User: The target is the protein-export protein SecB from Rickettsiales.

Target sequence: MSKKSDVNGSVLVNAQYIKDLSFENPKAPYSLLGSEKPEVDVSIDIGAHNIQEETYEVVLEIQVKSVVKEDVQYLIDLKYAGVFTLDKGMNNEEREKVIFIQCPTIIFPYARRVISDISRDGGYLPLYISPVDFMTLYNNNKNKNSNEQFN

Starting minibinder sequence: QPPYKPVHLLAALDDDGRMKILIRYRYDDDDDDEDDEEEFEEVKEKFKEKFGDYDEEFMEKNQEAFKKSLQ

Predicted complex (target, then binder):
């Protein structure tokens, strides 16, 4: 494990864990015998809450829904969390970036592994969620709160 | 060698800083660009159903950036 994760600031990873996990496979074994191609939707909801002064729990709430002809094939609900302590010297903008860019970046690979393992254990081809560029997504969406140009 | 490809990505950030992301994956041999715009509108409706209404212009900007990253 690297001593420093980046140059944007210092963050200590205190803990990582599955906060909640469920898997539903309601049409097995018949869903495993078909040759029809599923569509898979992955939703990710990222939140954080302050535990104490500089310490936050960052939670990735991930739902995977695999569907064939409008019928749910399997469903994964995962809450994967990390507890992080941030440097006291950060301003609010710096803190927000660490929480919504760096912290998710650190724990997302582990959440991806949980999903690939459980989809495989469900009898399906494993789902490998692509890496997510949290920095680009955060920066693009941060600016949408301004509906007007600064002229 | 994953048989699924990500084909759409929508994202939004609420006022509390919570990020919402929806990614549609399709099977590799269903890689047909002709239905891409119709599917994107469907996925936008799913995003609204799950996360609520957000500025569609910024969601389309994120989708365009995602498409460029695929090549």
């Amino acid at each position: 494990m690297s001593k420093k994760s980046d140059v944007n600031g210092s963050v200590l990873v205190n803990a990582q864990y599955i906060k909640d996990l469920s898997f539903e496979n309601p049409k097995a074994p018949y869903s495993l015998l078909g040759s029809e191609k599923p569509e898979v939707d992955v939703s990710i909801d990222i939140g954080a809450h302050n535990i104490q002064e500089e310490t936050y729990e960052v939670v990735l709430e991930i739902q995977v829904k695999s569907v064939v002809k409008e019928d749910v094939q399997y469903l994964i609900d995962l809450k994967y969390a990390g507890v992080f302590t941030l440097d006291k010297g950060m301003n609010n903008e710096e803190r927000e970036k660490v929480i919504f860019i760096q912290c998710p970046t650190i724990i997302f690979p582990y959440a991806r592994r949980v999903i690939s393992d459980i989809s495989r254990d469900g009898g399906y081809l494993p789902l490998y969620i692509s890496p997510v560029d949290f920095m680009t997504l955060y920066n693009n969406n941060k600016n949408k709160n301004s509906n007007e140009q600064f002229n | 060698q994953p048989p699924y490809k990500p084909v759409h990505l929508l994202a939004a950030l609420d006022d509390d800083g919570r990020m919402k992301i929806l990614i549609r994956y399709r099977y590799d041999d269903d890689d047909d660009d002709e239905d891409d715009e119709e599917e994107f509108e469907e996925v936008k409706e799913k995003f609204k159903e799950k996360f609520g209404d957000y500025d569609e212009e910024f969601m389309e900007k994120n989708q365009e950036a995602f498409k460029k990253s695929l090549q």

Expert: Every structure and binding outcome here comes from computation rather than experiment.

User: What happens with arginine in place of the binder's Pro2 and Lys61, asparagine in place of Asp16 and tyrosine in place of Asn62?

Expert: This variant scores below the starting design, which remains the template. Asn62 hydrogen-bonds to target Asn140 and Asn141; tyrosine lies against both but bonds only to the Asn141 backbone. The other new residues make no lasting contact, though no single mutation can be blamed.

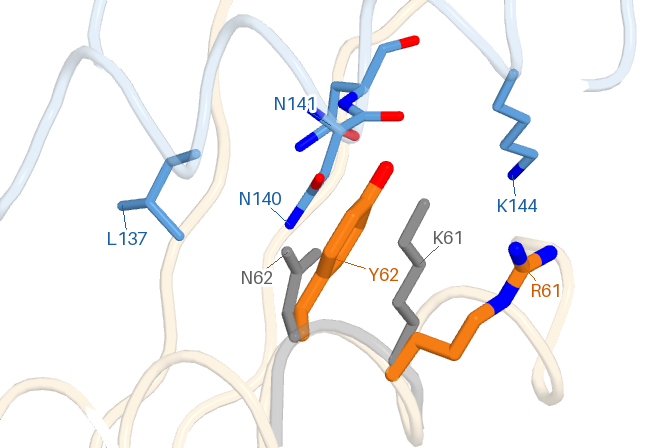
Tyrosine in place of Asn62 and arginine in place of Lys61 near target Asn140 and Asn141, with old side chains gray, new ones orange and target residues blue. Dashes in these pictures mark polar contacts in a single prediction; the description keeps to bonds found in a majority of the models.

User: And arginine in place of Ala11, with aspartate in place of Lys61?

Expert: The pair is predicted to weaken binding greatly. Ala11, on the binder's first strand, rests on target Leu137. Arginine adds hydrogen bonds to that residue's backbone and to target Asn141, while position 61 loses only a glancing contact. These contacts do not explain the drop.

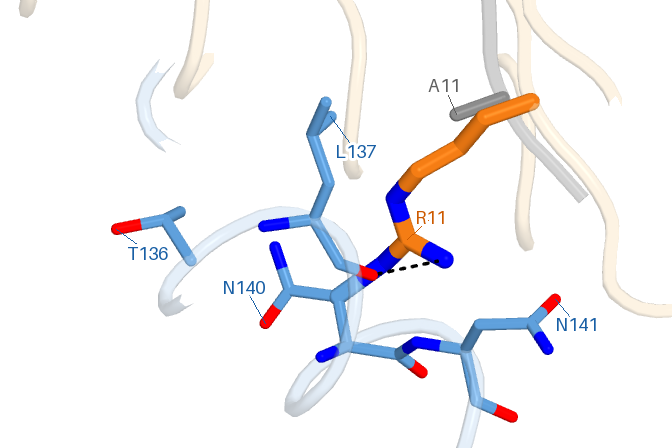
Arginine in place of Ala11, near target Leu137, Asn140 and Asn141.

User: How about aspartate in place of Glu39, tyrosine in place of Phe51, threonine in place of Asp55 and glutamate in place of Phe58?

Expert: They are computed to be unfavorable. Position 51, on the first helix, trades packing against target Asp45 for a hydrogen bond to the target's Ile44 backbone. Position 58 loses target Asn143, and the new aspartate still puts negative charge beside target Glu39.

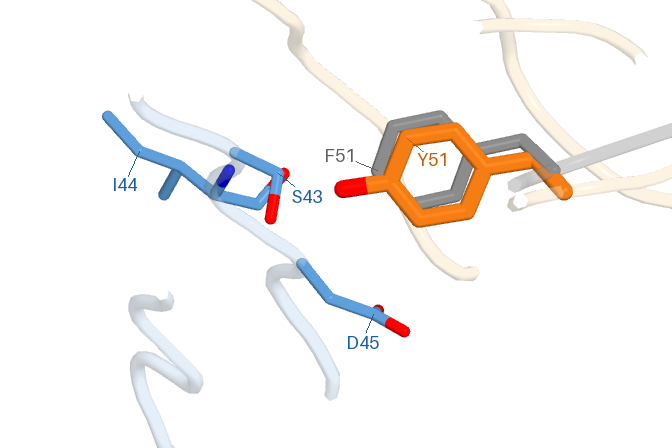
Tyrosine in place of Phe51, near target Ser43, Ile44 and Asp45.

User: What about lysine in place of Leu13, valine in place of Lys20, phenylalanine in place of Tyr25 and threonine in place of Asp29?

Expert: This scores far below the template. Lys13 gains a salt bridge to target Glu96, but those from Lys20 to target Asp45 and Asp29 to target Lys37 disappear. Without its hydroxyl, position 25 also stops bonding to the target's Ser130 backbone. The polar losses may outweigh the gain.

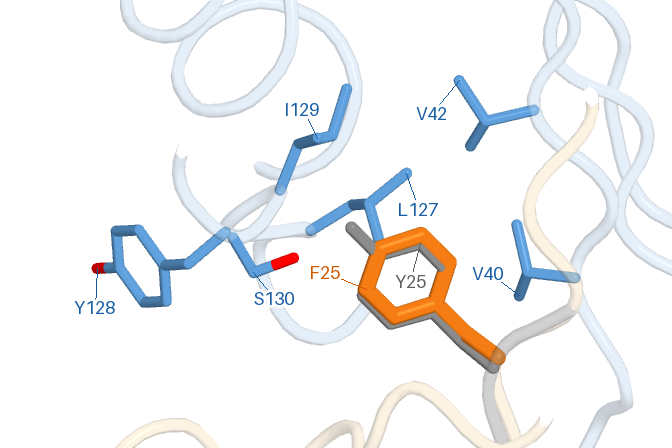
Phenylalanine in place of Tyr25, near target Val42, Ile129 and Ser130.

User: Glycine in place of Ala11 and leucine in place of Phe51?

Expert: The combination is predicted to be harmful. Glycine only grazes target Leu137, where alanine's methyl group sits, and leucine keeps target Ser43 but loses Asp45. Both smaller residues probably cover the surface less well.

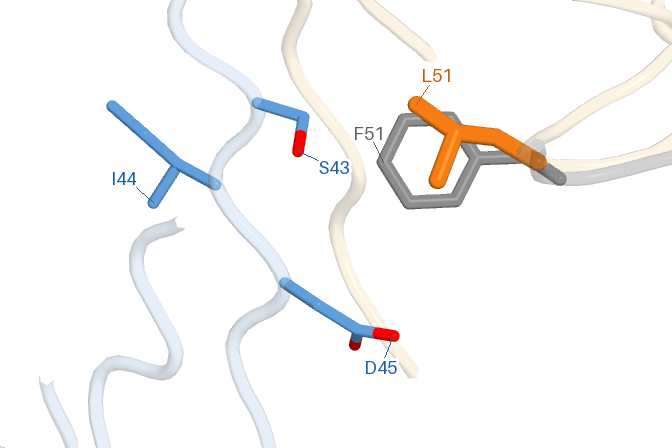
Leucine in place of Phe51, near target Ser43 and Asp45.

User: Isoleucine in place of Lys20 and threonine in place of Lys50?

Expert: These are predicted to be strongly deleterious. Isoleucine cannot form the salt bridge to target Asp45, and threonine loses Lys50's contact with target Ser43 and hydrogen bond to Gln63. Long, positive side chains seem suited to this polar, acidic face.

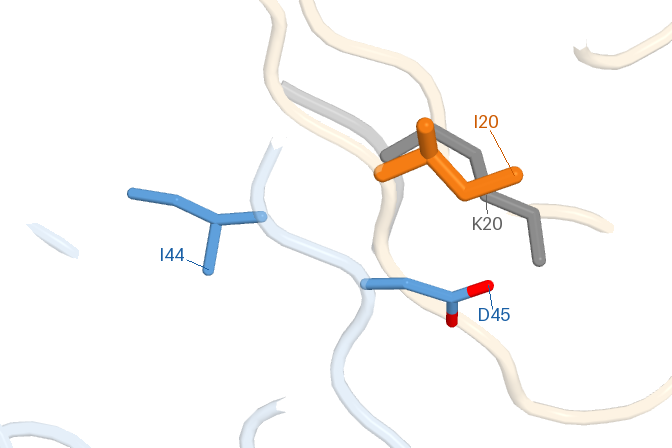
Isoleucine in place of Lys20, near target Ile44 and Asp45.

User: What follows from glutamate in place of Gly17 and leucine in place of Asp30?

Expert: The variant scores far below the template and cannot be placed reliably on SecB. In the template, Asp30 has no stable partner, while Gly17 brushes target Glu96 and Phe100. Glutamate there might bring crowding or charge repulsion, but that is conjecture.

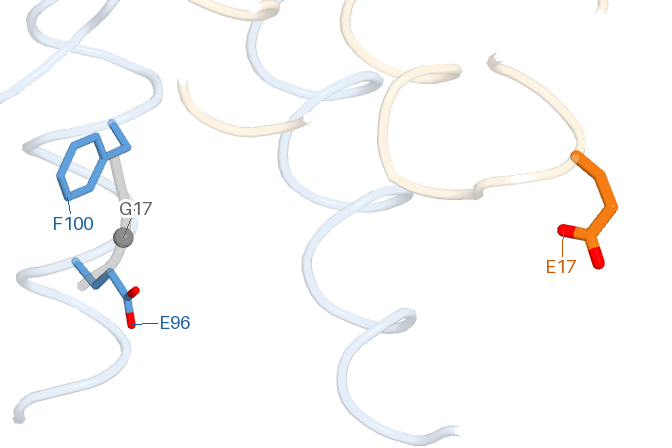
Glutamate in place of Gly17, laid onto the template's pose near target Glu96 and Phe100.

User: Arginine in place of Tyr27 and phenylalanine in place of Tyr54?

Expert: They are predicted to be neutral, so the template stays. Arginine loses target Pro38 but still lies along Lys37 and Leu125, its long chain perhaps substituting for the ring. Neither residue at position 54 engages SecB.

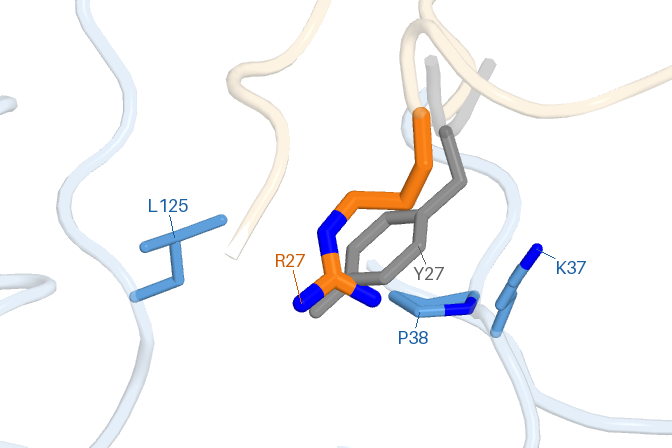
Arginine in place of Tyr27, near target Lys37, Pro38 and Leu125.

User: Phenylalanine in place of Arg18 and arginine in place of Lys20?

Expert: This is predicted to weaken binding. On the second strand, Arg20 preserves the salt bridge to target Asp45. Phe18 still touches target Gly47 but forfeits Arg18's bridges to target Asp45 and Glu61, plausibly the greater cost.

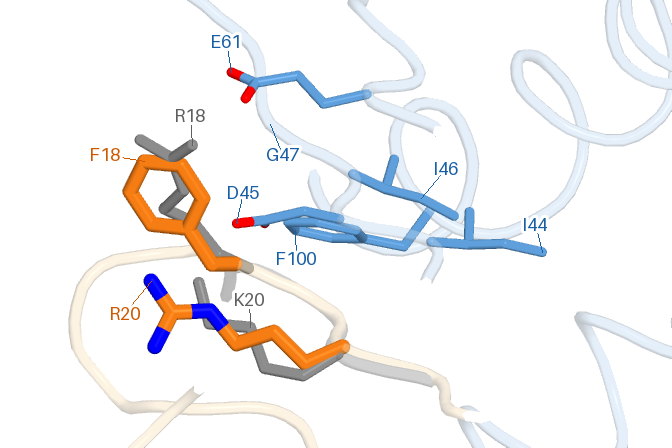
Phenylalanine in place of Arg18 and arginine in place of Lys20, near target Asp45 and Glu61.

User: And proline in place of Arg18, aspartate in place of Arg24, and arginine in place of Lys20 and Tyr27?

Expert: That set is computed to be highly unfavorable, with no trustworthy bound structure. It removes arginines that pair with target Asp45, Glu61, Glu39 and Asp41. Proline may also distort the strand, and aspartate would probably face like charges.

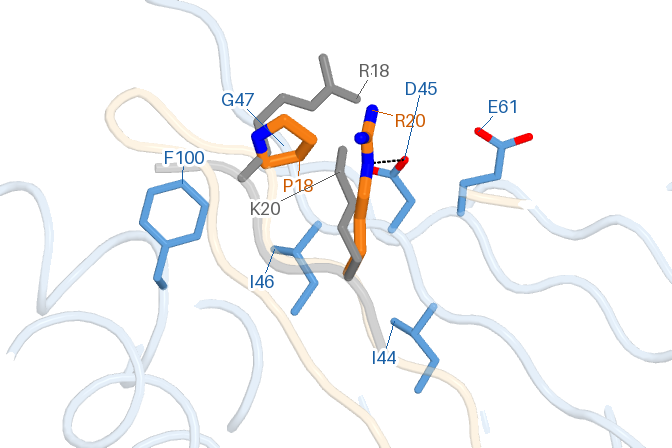
Proline in place of Arg18 and arginine in place of Lys20, laid onto the template's pose near target Asp45 and Glu61.

User: Lysine in place of Ala12, glutamate in place of Tyr27, leucine in place of Asp29 and isoleucine in place of Phe51?

Expert: Together they are predicted to be very harmful. Position 27 now only skims target Lys37, Pro38 and Leu125, position 51 disengages, and the salt bridges from binder Asp29 and Lys20 vanish. Position 12 stays peripheral. The losses probably accumulate.

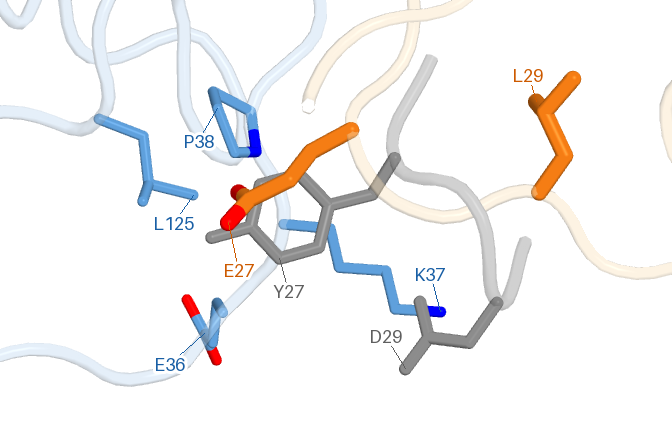
Glutamate in place of Tyr27 and leucine in place of Asp29, near target Lys37, Pro38 and Leu125.

User: Asparagine in place of Gly17 and histidine in place of Asn62?

Expert: The variant scores below the template. Asn17 gains a hydrogen bond to target Glu96 and touches Phe100. His62 reaches target Leu137 and keeps the bond to Asn141, but loses that to Asn140. With contacts mostly gained, the cause is unclear.

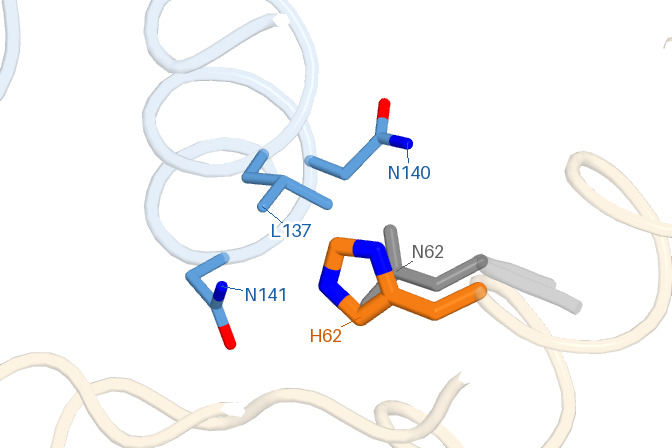
Histidine in place of Asn62, near target Leu137, Asn140 and Asn141.

User: Isoleucine in place of Ala12 and glutamate in place of Phe58?

Expert: These are predicted to be harmless, without improving on the template. Position 12 still hardly reaches target Asn141, and position 58 shifts from target Asn143 and Lys144 to Asn141. Binder Lys20's salt bridge also lapses, so that loss is apparently tolerable in some settings.

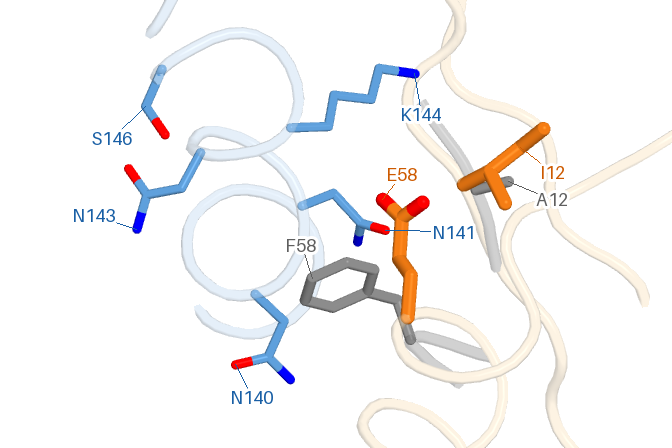
Glutamate in place of Phe58 and isoleucine in place of Ala12, near target Asn141 and Lys144.

User: How about methionine in place of Leu13, phenylalanine in place of Leu22, arginine in place of Tyr27 and leucine in place of Met59?

Expert: They are predicted to strengthen binding, and all four enter the template. Met13 reaches target Phe100 while keeping Tyr138, and Phe22 covers target Asp41 as well as Ser43. Arg27 retains only target Leu125, and position 59 stays off the interface. Fuller packing by the flexible methionine and broad ring may be responsible, but neither is tested alone.

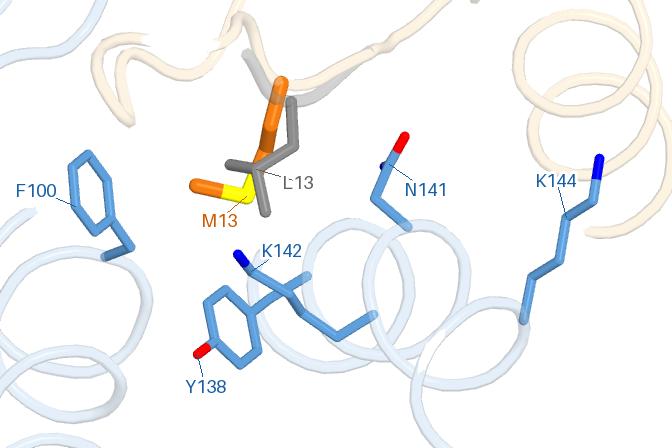
Methionine in place of Leu13, near target Phe100, Tyr138 and Asn141.

User: On that template, histidine in place of Pro6 and isoleucine in place of Phe22?

Expert: The pair is computed to be unfavorable. Isoleucine keeps target Ser43 but loses Asp41, consistent with a ring being useful here. His6 has no firm contact, and nearby binder Tyr4 loses target Pro38, Val40 and Leu125, which could matter too.

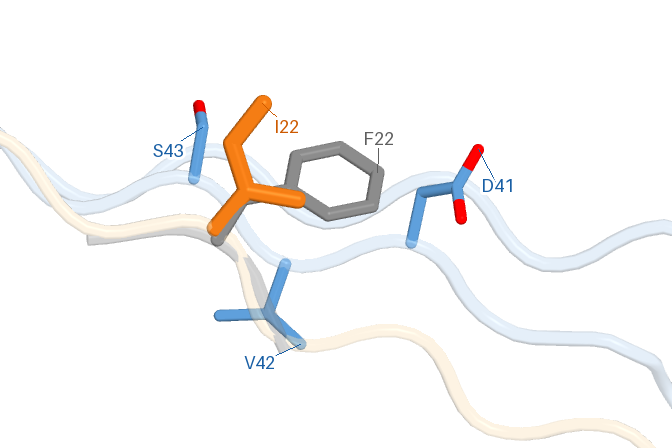
Isoleucine in place of Phe22, near target Asp41 and Ser43.

User: Phenylalanine in place of Tyr4 and Met19, histidine in place of Tyr25 and valine in place of Phe51?

Expert: This variant is predicted to be deleterious. Positions 4, 19 and 25 keep or extend their contacts, but valine loses target Ser43 and Asp45. Shrinking position 51 is a plausible cause, although binder Met13 and Arg18 also lose some packing.

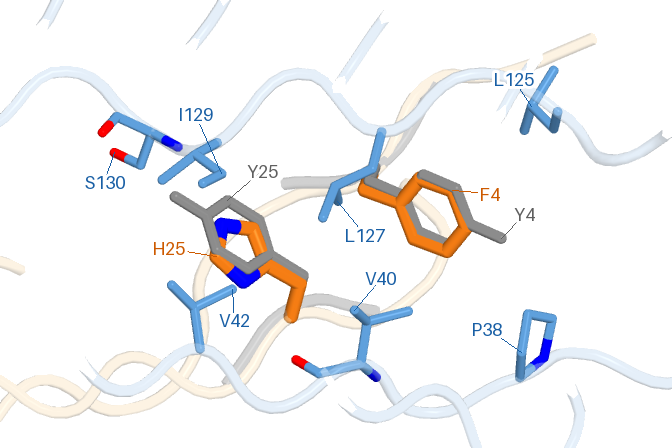
Histidine in place of Tyr25 and phenylalanine in place of Tyr4, near target Val40, Leu127 and Ser130.

User: Glycine in place of Gln1 and arginine in place of Glu45?

Expert: It scores about level with the template and is not carried forward. Gln1's contact with target Leu125 disappears, suggesting it matters little, and position 45 has no lasting contact either way.

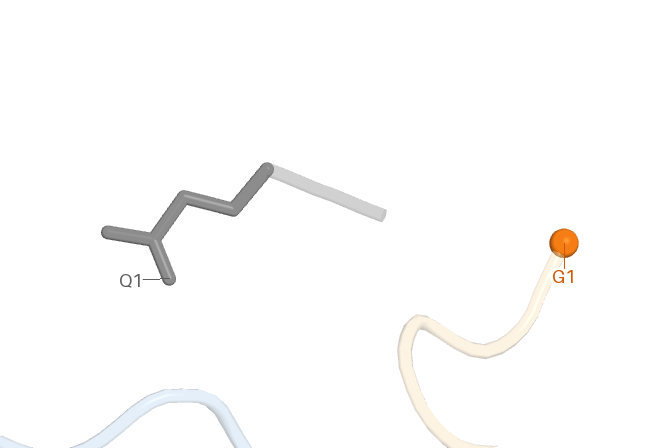
Glycine in place of Gln1, with the old binder laid onto the new pose and no target residue close enough to draw.

User: Valine in place of Glu34 and isoleucine in place of Phe58?

Expert: The pair is predicted to be beneficial and joins the template. Ile58, on the second helix, meets target Lys144 as phenylalanine does, and loop position 34 stays unengaged. Elsewhere, binder Arg24 settles against target Glu39 and Asp41, and binder Tyr25 against target Val40. The effect may be indirect, since the mutated residues' contacts do not explain it.

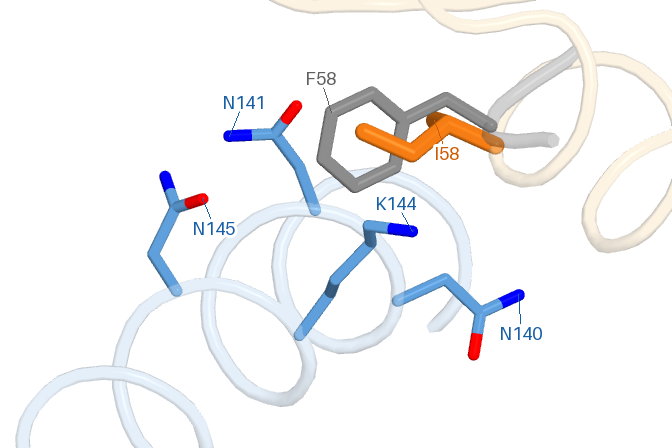
Isoleucine in place of Phe58, near target Asn141 and Lys144.

User: Phenylalanine in place of Arg27 and tyrosine in place of Gln63?

Expert: This scores below the template. Phe27 adds target Pro38 to Lys37 and Leu125, while position 63 stays out of contact. However, binder Leu9, Ile21 and Phe22 lose packing against target Leu137, Ile44 and Ser43, respectively, possibly outweighing the local gain.

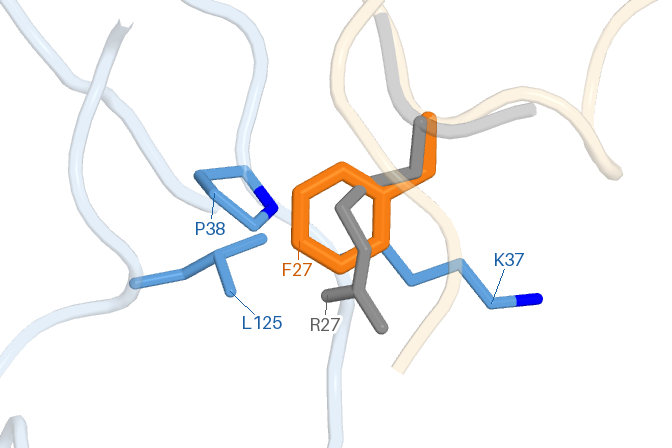
Phenylalanine in place of Arg27, near target Lys37, Pro38 and Leu125.

User: Which design is best overall?

Expert: The template carrying Met13, Phe22, Arg27, Val34, Ile58 and Leu59 scores far above the start, with a confidently predicted interface.

Its sequence: QPPYKPVHLLAAMDDDGRMKIFIRYRRDDDDDDVDDEEEFEEVKEKFKEKFGDYDEEILEKNQEAFKKSLQ

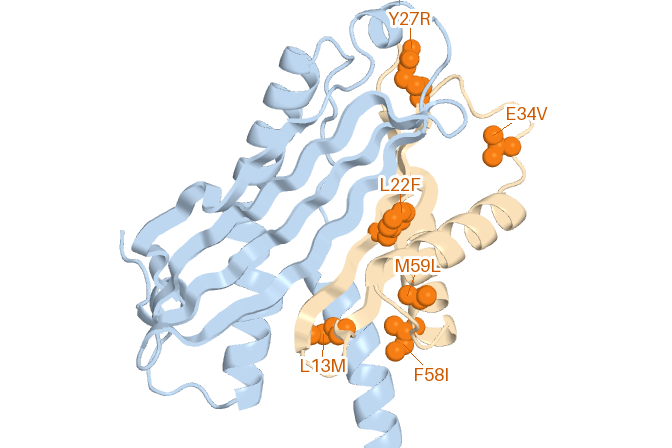
The whole final complex, with the target pale blue, the binder pale orange and side chains that differ from the start as orange spheres.

User: What does this target want from a binder?

Expert: The predictions favor a strand that pairs with SecB's own, with the backbones of binder positions 19, 21, 23 and 25 bonding to target Ile46, Ile44, Val42 and Val40. Positive side chains at 18, 20 and 24 match target Asp45, Glu61, Glu39 and Asp41. Binder Asp29, Lys50 and Asn62 add polar links to target Lys37, Gln63 and Asn140.

They also favor hydrophobic residues at binder positions 9, 11, 13, 19 and 21 against target Phe100, Phe134, Leu137 and Tyr138, including alanine at 11 and methionine at 13. Aromatic rings suit binder positions 4, 22, 25 and 51, with a hydrogen-bonding group at 25.

The predictions argue against stripping the strand's positive charges, putting proline or acidic residues into it, or replacing binder Ala11, Gly17, Phe51 or Asn62. Because every variant combines mutations, these preferences remain inferences.